Design review: a nanobody against a muconolactone isomerase domain-containing protein

Lys68 is the residue to find first on this target. It sits at the end of a short helical stretch, just before a loop formed by Leu69 and Pro70, and its positive charge borders a surface that is otherwise largely greasy. On one side of it, a helix presents Leu24, Ala27, Ala28 and Ala31, with Glu34 and Lys35 at its far end and Asp20 near its start. On the other side, beyond the loop, lies Asp73. A binder here has to cover a smooth hydrophobic strip and also deal with charges of both signs around its rim.

The target is the muconolactone isomerase domain-containing protein from Bacteroidota, and the sequence used may be one domain of it. The binder is a nanobody, a single antibody domain with three variable loops, CDR1 to CDR3. Residues are numbered sequentially along each chain as shown. Structures and outcomes alike are computed: they reflect how good each interface was predicted to be, and no experiment stands behind them.

Target sequence: MKRIIVDIVSNLDAIPNLQDLLPLEFAASLALKEKGVLENLFTKEDRMGAVLIFQDLELEQAKDAVSKLPLFDYFEKVEYFEVSKHF

Starting binder sequence: QVQLVETGGGLVQAGGSLRLSCAASGNFFGIHLMGWFRQAPGKQRELVAAIVDSGITAYADSVKGRFTISRDNTKGSVYLQMNSLKPEDTAVYYCAALGKSPGSRRKLYWGRGTQVTVSS

Predicted structure:
């Protein structure tokens, strides 16, 4: 089964208005999960980004979804990995 | 750019209902996420409910099952139906919209707020 892993590098402590934006980021992520295209969301323990796992969409669609996230303009680096899930 | 005006606040007894409305004016093209925040005296502002342009919603746990957010994309309006109100729902409620100007980072636009007071 195909997945797209997205590795996001961002420094949460450097984001202005994080207190308001972060709840919206989680709301937007929940919307993607309810659509069935976001399987998992992980936040990095060092507060330097997140990892997303997408399913049932193409790479260009995953890039579009990430570009619409509330915090996107603060992402320092975004990498995409098309992978096969075995278990 | 975008101006947000809240209406529908007021004083209501516990168990009652209120409907908040938020009218966007100006250029509301490109706003894909809107929501309601609230701030009680001496507390931090918190997200109550959000809605994306596809119609999918998210709620704070404290309001699930009691509050319903909805959106009219043709009018650029967002609504919050608040049922089974409790005294702890007393706060100033702010409409918020996430939008982008060309060449700029995304900006969170805020309304002026509307007071909701729930008496016991």
């Amino acid at each position: 089964m195909k997945r797209i892993i997205v590795d996001i590098v961002s420094n949460l402590d450097a984001i202005p208005n994080l207190q308001d934006l972060l709840p919206l980021e989680f709301a937007a992520s929940l919307a993607l999960k309810e659509k069935g295209v976001l399987e998992n969301l992980f936040t990095k323990e060092d507060r330097m980004g997140a990892v997303l796992i997408f399913q049932d969409l193409e790479l260009e669609q995953a890039k579009d979804a990430v570009s619409k996230l509330p915090l996107f303009d603060y992402f320092e680096k975004v990498e995409y990995f098309e992978v096969s899930k075995h278990f | 750019q975008v101006q947000l005006v809240e209406t529908g606040g007021g004083l209501v007894q516990a168990g009652g209902s209120l409907r908040l409305s938020c009218a966007a004016s100006g250029n509301f093209f490109g706003i894909h996420l809107m929501g309601w925040f609230r701030q009680a005296p001496g507390k931090q502002r918190e997200l109550v409910a959000a809605i994306v342009d596809s119609g999918i919603t998210a709620y704070a746990d404290s309001v699930k099952g009691r509050f319903t957010i909805s959106r009219d994309n043709t009018k650029g309006s967002v609504y919050l139906q608040m049922n089974s109100l409790k005294p702890e729902d007393t706060a100033v409620y702010y409409c918020a919209a996430l939008g982008k100007s060309p060449g700029s980072r995304r900006k969170l636009y805020w309304g002026r707020g509307t007071q909701v007071t729930v008496s016991s």

In the starting model, binder residues Leu33, Leu47 and Leu108 met the target's helix around Leu24, while binder Arg106 reached the region from Ser67 to Asp73. This design was the first reference. Each trial made one substitution in the reference of the moment, and a substitution was carried forward only if the result was predicted to be better.

1. Following the substitution of arginine in place of Lys100, in CDR3, this binder was predicted to bind the target about as strongly as the reference. Lys100 had formed a salt bridge with target Asp73. Arginine kept the positive charge, yet in the model it held no lasting contact with the target. The likely inference is that this salt bridge contributed little to the predicted binding. The reference stayed as it was, with Lys100.

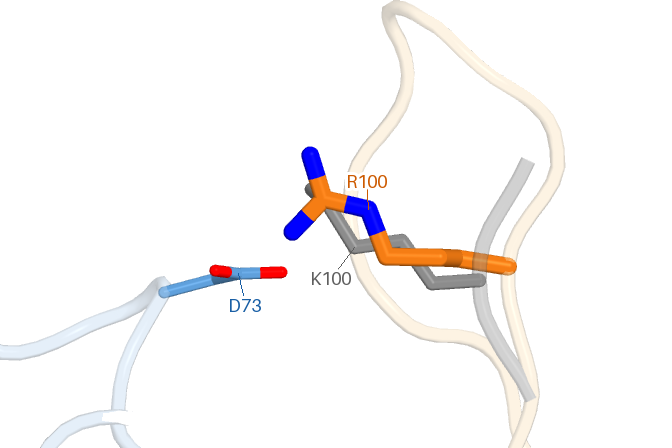
Arginine in place of binder Lys100, near target Asp73, with the old side chain in gray, the new one in orange and the target residue in blue. These views use one predicted model apiece and draw its polar contacts as dashes; the text goes by what most predictions agree on, which may be fewer bonds.

2. With the binder edited to carry phenylalanine in place of Ala50, in CDR2, it was predicted to bind the target far less strongly. Ala50 had made only slight contact with target Leu24 and Ala27. The phenylalanine lay against Ala27 and Ala28, and binder Lys64 gained a salt bridge with target Glu34. In exchange, binder Phe37 lost its contact with Asp20, Gln44 its hydrogen bond to Gln19, and Val52 its contact with Ala31. A large ring in place of a very small side chain probably disturbed its neighbors more than its own contacts repaid. Ala50 was kept.

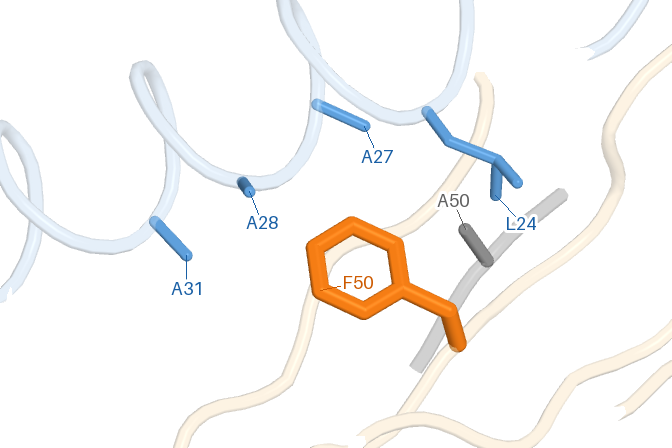
Phenylalanine in place of binder Ala50, shown with target Leu24, Ala27, Ala28 and Ala31.

3. Taken alone, the variant with arginine in place of Leu108, in CDR3, was predicted to bind the target far less tightly than the reference. Leu108 had rested against target Leu21 and Leu24. For the arginine, the model gave no placement reliable enough to read contacts from. A plausible reason is that a long, charged side chain is poorly suited to a spot lined by two leucines. Leu108 was kept.

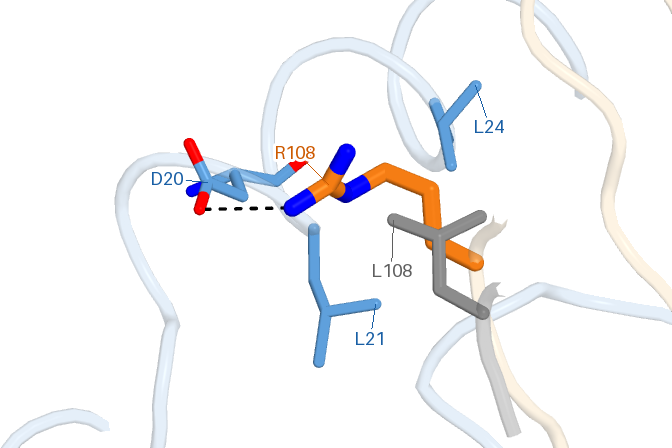
Arginine in place of binder Leu108, shown with target Asp20, Leu21 and Leu24.

4. When asparagine was introduced in place of the same Leu108, the prediction was looser binding, a plain loss. The asparagine still touched target Leu21 but no longer reached Leu24. Its neighbors shifted as well: binder Leu33 moved from Leu24 to Ala27, Phe37 exchanged Asp20 for Pro23, Leu47 picked up Phe26, and His32 lost its contact with Lys68. The amide is uncharged but still polar, and it probably replaced poorly the greasy surface that leucine had offered. The reference was unchanged.

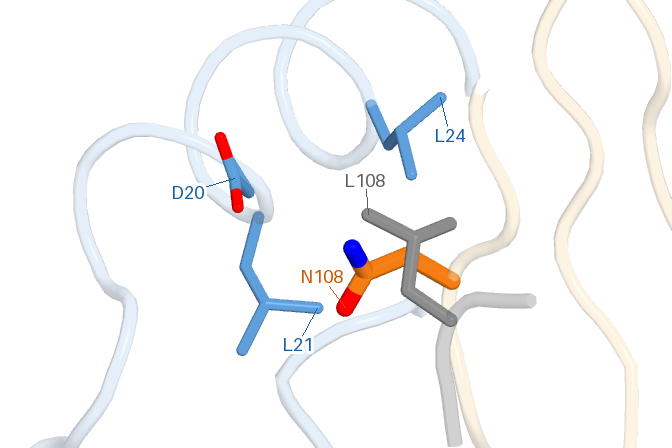
Asparagine in place of binder Leu108, shown with target Asp20, Leu21 and Leu24.

5. The log entry for asparagine in place of Leu33, in CDR1, set against the reference, reads: predicted binding worse. Leu33 had sat against target Leu24 and Ala28. The asparagine made only marginal contact with those two and with Lys68 and Pro70. Binder Leu47 also lost Leu24, Ile56 lost Glu34, and Gln44 lost its hydrogen bond to Gln19, while Arg106 gained contact with Asp73. The likely cause is a polar group placed where the target offers mostly hydrophobic surface. Leu33 was kept.

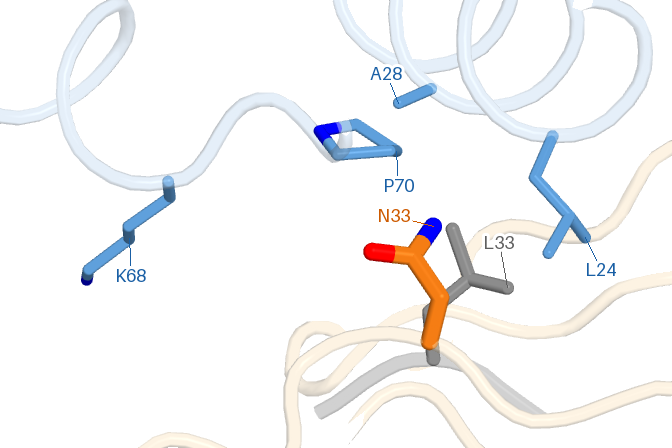
Asparagine in place of binder Leu33, shown with target Leu24, Ala28, Lys68 and Pro70.

6. Following the substitution of aspartate in place of His32, in CDR1, this binder was predicted to bind the target more strongly. His32 had lain against target Lys68 and hydrogen-bonded to its backbone. Aspartate gave up that hydrogen bond but stayed in contact with Lys68. Nearby, the side chain of binder Arg106 gained a hydrogen bond to the Lys68 backbone, while Arg106's own backbone lost one to Asp73. The simplest inference is that a negative charge suits a position beside a lysine. Aspartate was carried forward, and the design with Asp32 became the reference.

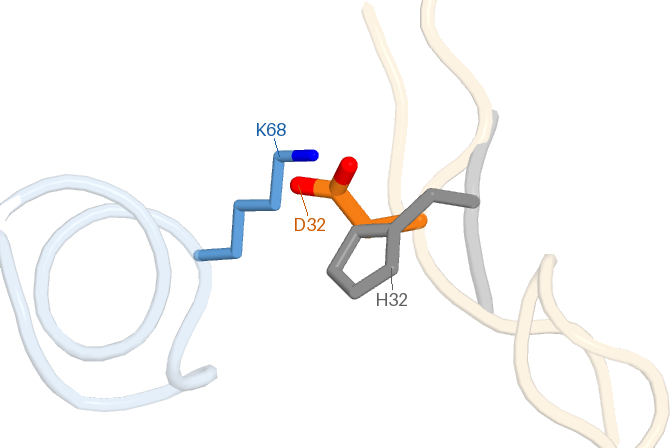
Aspartate in place of binder His32, shown with target Lys68.

7. With the binder edited to carry lysine in place of Arg106, in CDR3, it was predicted to bind the target less strongly. In the new reference, the Arg106 side chain hydrogen-bonded to the backbone of target Lys68 and Leu69. Lysine bonded instead to the backbone of Ser67 and Lys68, and its own backbone bonded to Asp73, but binder Asp32 lost its contact with Lys68. Lysine keeps the charge but has a smaller hydrogen-bonding group, which may be why it was a poorer substitute. Arg106 was kept.

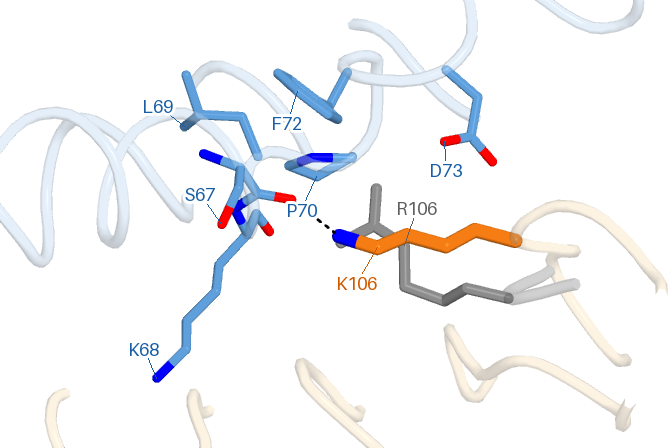
Lysine in place of binder Arg106, shown with target Ser67, Lys68, Leu69, Pro70, Phe72 and Asp73.

8. Taken alone, the variant with valine in place of Leu108 was predicted to bind the target far less tightly than the reference. Valine is also hydrophobic, and it still touched both target Leu21 and Leu24. The changes lay around it: binder Leu47 left Pro23 and Leu24 for Ala27, Asp32 lost Lys68, Leu33 gained Ala28 and Phe37 gained Pro23. Valine is shorter than leucine and may have filled the space less well, though its own contacts do not account for so large a drop. Leu108 was kept.

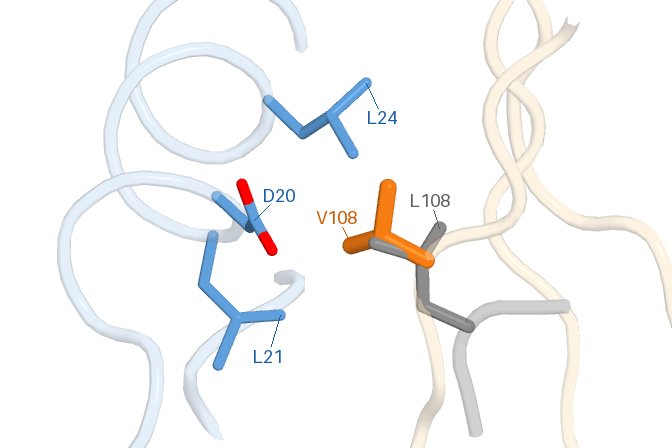
Valine in place of binder Leu108, shown with target Asp20, Leu21 and Leu24.

9. When lysine was introduced in place of Arg105, in CDR3, the prediction was looser binding, again a plain loss. Arg105 had made only slight contact with target Asp73, and lysine did the same. The positive charge was preserved and no other contact changed, so the modelled contacts do not explain this result. Arg105 was kept, without a clear reason for its advantage.

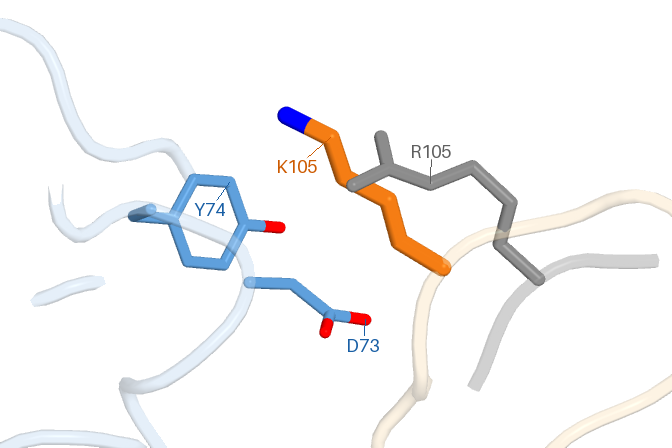
Lysine in place of binder Arg105, with the old binder laid onto the new pose, shown with target Asp73 and Tyr74.

10. The log entry for tyrosine in place of Arg106, set against the reference, reads: predicted binding far worse. The arginine side chain had hydrogen-bonded to the backbone of target Lys68 and Leu69. The model did not place the tyrosine reliably, so its contacts cannot be described. Tyrosine can form hydrogen bonds, but it lacks arginine's positive charge and brings a bulky ring, and either difference could have contributed. The reference kept Arg106.

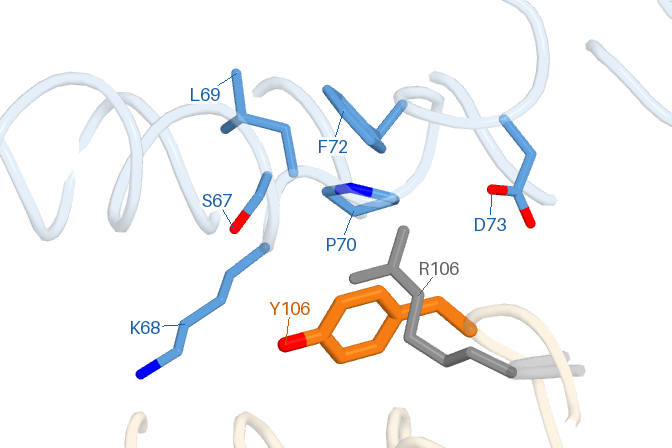
Tyrosine in place of binder Arg106, shown with target Ser67, Lys68, Leu69, Pro70, Phe72 and Asp73.

11. Following the substitution of leucine in place of Arg106, this binder was predicted to bind the target far more weakly. The leucine lay against target Lys68, but the side-chain hydrogen bonds to the backbone of Lys68 and Leu69 were gone. Binder Leu47 also lost Leu24 and Ile56 lost Lys35, while Leu33 gained Ala28. A side chain that cannot hydrogen-bond probably could not do arginine's work here. Arg106 was kept.

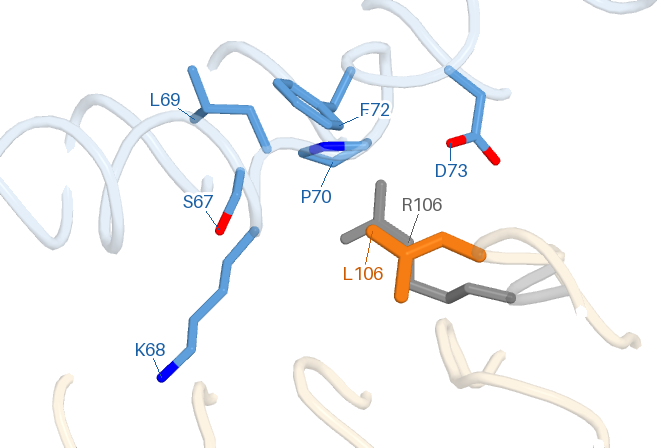
Leucine in place of binder Arg106, shown with target Ser67, Lys68, Leu69, Pro70, Phe72 and Asp73.

12. With the binder edited to carry glutamine in place of Ala58, in CDR2, it was predicted to bind the target more strongly. Ala58 had touched only target Ala27. Glutamine kept that contact, added one with Leu30 and formed a hydrogen bond to Glu34, with no losses elsewhere. A longer, polar side chain probably allowed the binder to use both the greasy face of the helix and the acid near its end. Glutamine was carried forward, so the reference now held Asp32 and Gln58.

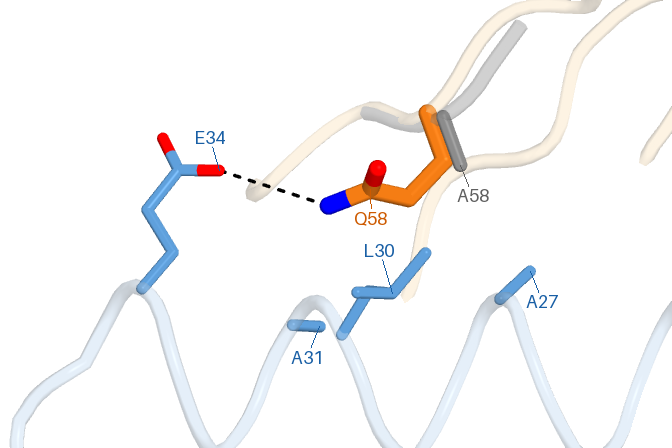
Glutamine in place of binder Ala58, shown with target Ala27, Leu30, Ala31 and Glu34.

13. Taken alone, the variant with phenylalanine in place of Leu98, in CDR3, was predicted to bind the target less tightly than the reference. Leu98 had rested on target Pro70, and phenylalanine touched both Leu69 and Pro70. Binder Leu33 gained Ala28 and Arg105 gained a salt bridge with Asp73. However, Asp53 lost its salt bridge with Lys68, and Arg106 lost its hydrogen bonds to the backbone of Lys68 and Leu69 and ended with its positive charge close to that of Lys68. The larger ring may have cost more around it than it gained. Leu98 was kept.

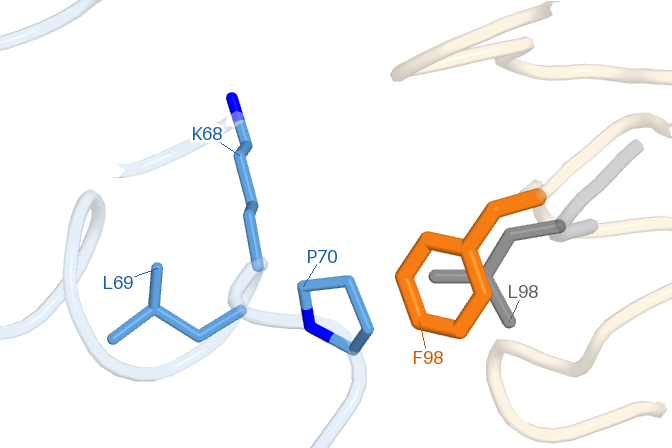
Phenylalanine in place of binder Leu98, shown with target Lys68, Leu69 and Pro70.

14. When methionine was introduced in place of Leu108, the prediction was much looser binding. Leu108 was touching target Leu24 in this reference, and methionine reached both Leu21 and Leu24. Even so, binder Arg106 lost its hydrogen bonds to the backbone of Lys68, Leu69 and Pro70. Methionine is hydrophobic and close to leucine in size, so the difference may lie in its unbranched shape. Leu108 was kept.

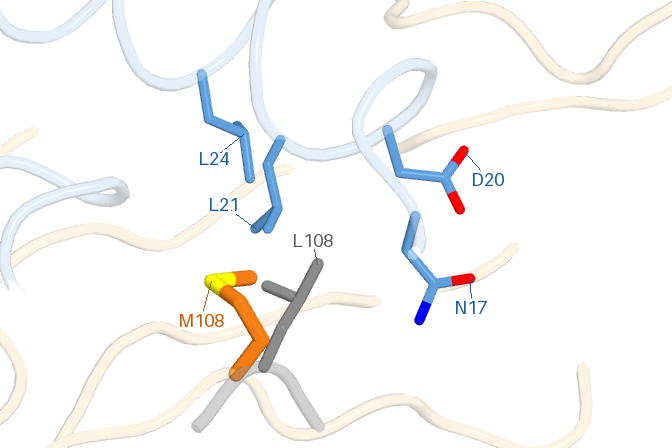
Methionine in place of binder Leu108, shown with target Asn17, Asp20, Leu21 and Leu24.

15. The log entry for alanine in place of Arg106, set against the reference, reads: predicted binding far worse. The arginine side chain had hydrogen-bonded to the backbone of target Lys68, Leu69 and Pro70 and formed a salt bridge with Asp73. Alanine kept only a hydrogen bond from its own backbone to Asp73. Binder Arg105 gained contact with Asp73, but Asp32 lost Lys68. Removing both the charge and the hydrogen-bonding group is the likely reason for the drop. Arg106 was kept.

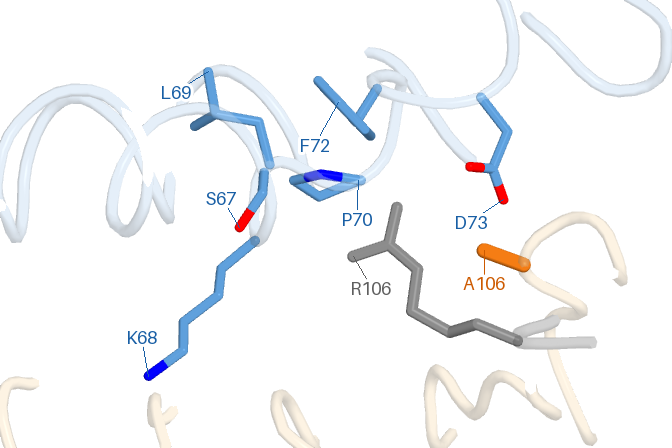
Alanine in place of binder Arg106, shown with target Ser67, Lys68, Leu69, Pro70, Phe72 and Asp73.

16. Following the substitution of isoleucine in place of Leu33, this binder was predicted to bind the target about as strongly as before. Leu33 had touched target Leu24. Isoleucine touched Leu24 and Ala28, and binder Val52 also gained Ala28. The two side chains are equally greasy and alike in size, which probably explains the even result. With no predicted gain, the reference kept Leu33.

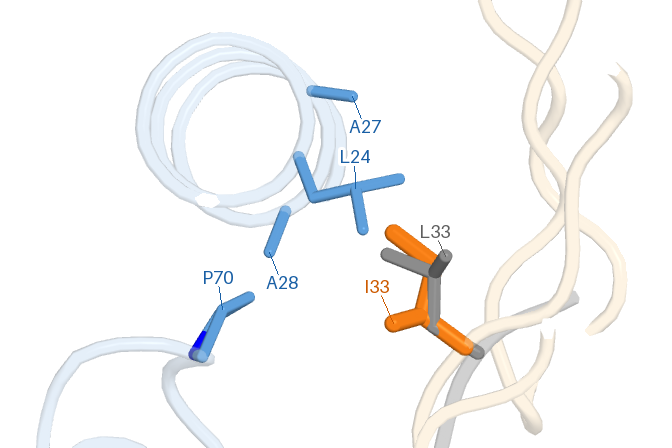
Isoleucine in place of binder Leu33, shown with target Leu24, Ala27, Ala28 and Pro70.

17. With the binder edited to carry alanine in place of Val52, in CDR2, it was predicted to bind the target far less strongly. Val52 had sat against target Ala31, and alanine scarcely reached it. Binder Leu47 lost Leu24, Asp53 lost its salt bridge with Lys68, and Arg106 lost its hydrogen bond to the Pro70 backbone. New contacts from Arg105 to Asp73 and from Arg106 to Lys68 did not make up for this. The smaller side chain probably left the helix less well covered. Val52 was kept.

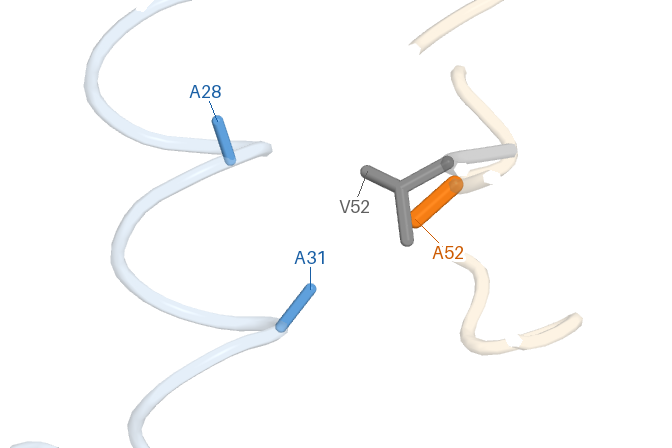
Alanine in place of binder Val52, shown with target Ala28 and Ala31.

18. Taken alone, the variant with asparagine in place of Asp32 was predicted to bind the target less tightly than the reference. Aspartate had lain against target Lys68, while asparagine hydrogen-bonded to the Lys68 backbone. Binder Gln44 gained a hydrogen bond to Gln19, but Asp53 lost its salt bridge with Lys68, and Arg106 lost its hydrogen bonds to the backbone of Lys68 and Pro70. Asparagine is close to aspartate in size but uncharged, so the missing negative charge is the likeliest reason. Asp32 was kept.

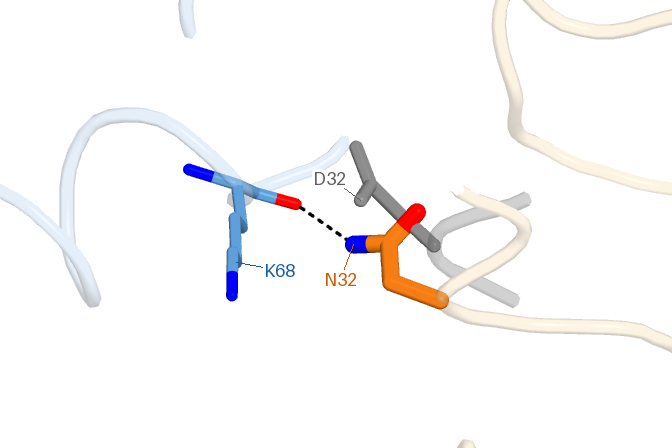
Asparagine in place of binder Asp32, shown with target Lys68.

The best design overall was therefore the starting nanobody with two substitutions, aspartate in place of His32 and glutamine in place of Ala58. It was predicted to bind far more strongly than the starting design.

Final binder sequence: QVQLVETGGGLVQAGGSLRLSCAASGNFFGIDLMGWFRQAPGKQRELVAAIVDSGITQYADSVKGRFTISRDNTKGSVYLQMNSLKPEDTAVYYCAALGKSPGSRRKLYWGRGTQVTVSS

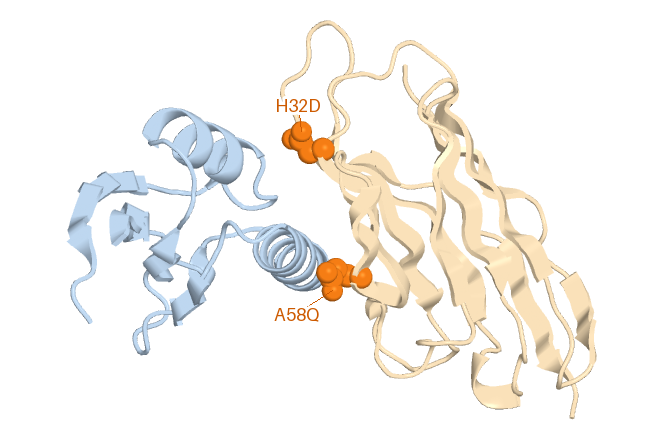
The whole final complex, with the target in pale blue, the binder in pale orange and the side chains that differ from the start as orange spheres.

What this target wants from a binder, as far as these predictions go, is a well-fitted greasy center with the right charges at its edge. Against the helix around Leu24, they favor leucine at binder position 108 over arginine, asparagine, valine or methionine. Being hydrophobic was not enough there, and shape seems to matter. Position 33 also calls for a hydrophobic side chain, but leucine and isoleucine served equally well. Valine is favored over alanine at position 52, and the small alanine over phenylalanine at position 50.

Around Lys68 and the loop after it, the predictions favor arginine at position 106, with lysine a lesser substitute and tyrosine, leucine and alanine much poorer. Aspartate is favored at position 32 over both histidine and asparagine, which points to the value of a negative charge facing Lys68. Leucine is favored over phenylalanine at position 98, beside Pro70. Near Glu34, glutamine at position 58 is favored over alanine.

Some points remain open. Arginine was favored over lysine at position 105 for no visible reason, while either residue served at position 100. Binder Phe37, Arg45, Leu47, Asp53, Ile56 and Trp110 all touch the target in the final model, but none was varied, so their importance is only suggested by their contacts. The predictions advise against polar or charged groups at positions 33 and 108, against extra bulk at positions 50 and 98, and against any change that costs Arg106 its hold on the loop. Several substitutions that kept or even added contacts of their own still lost ground, so the neighbors deserve as much attention as the new side chain.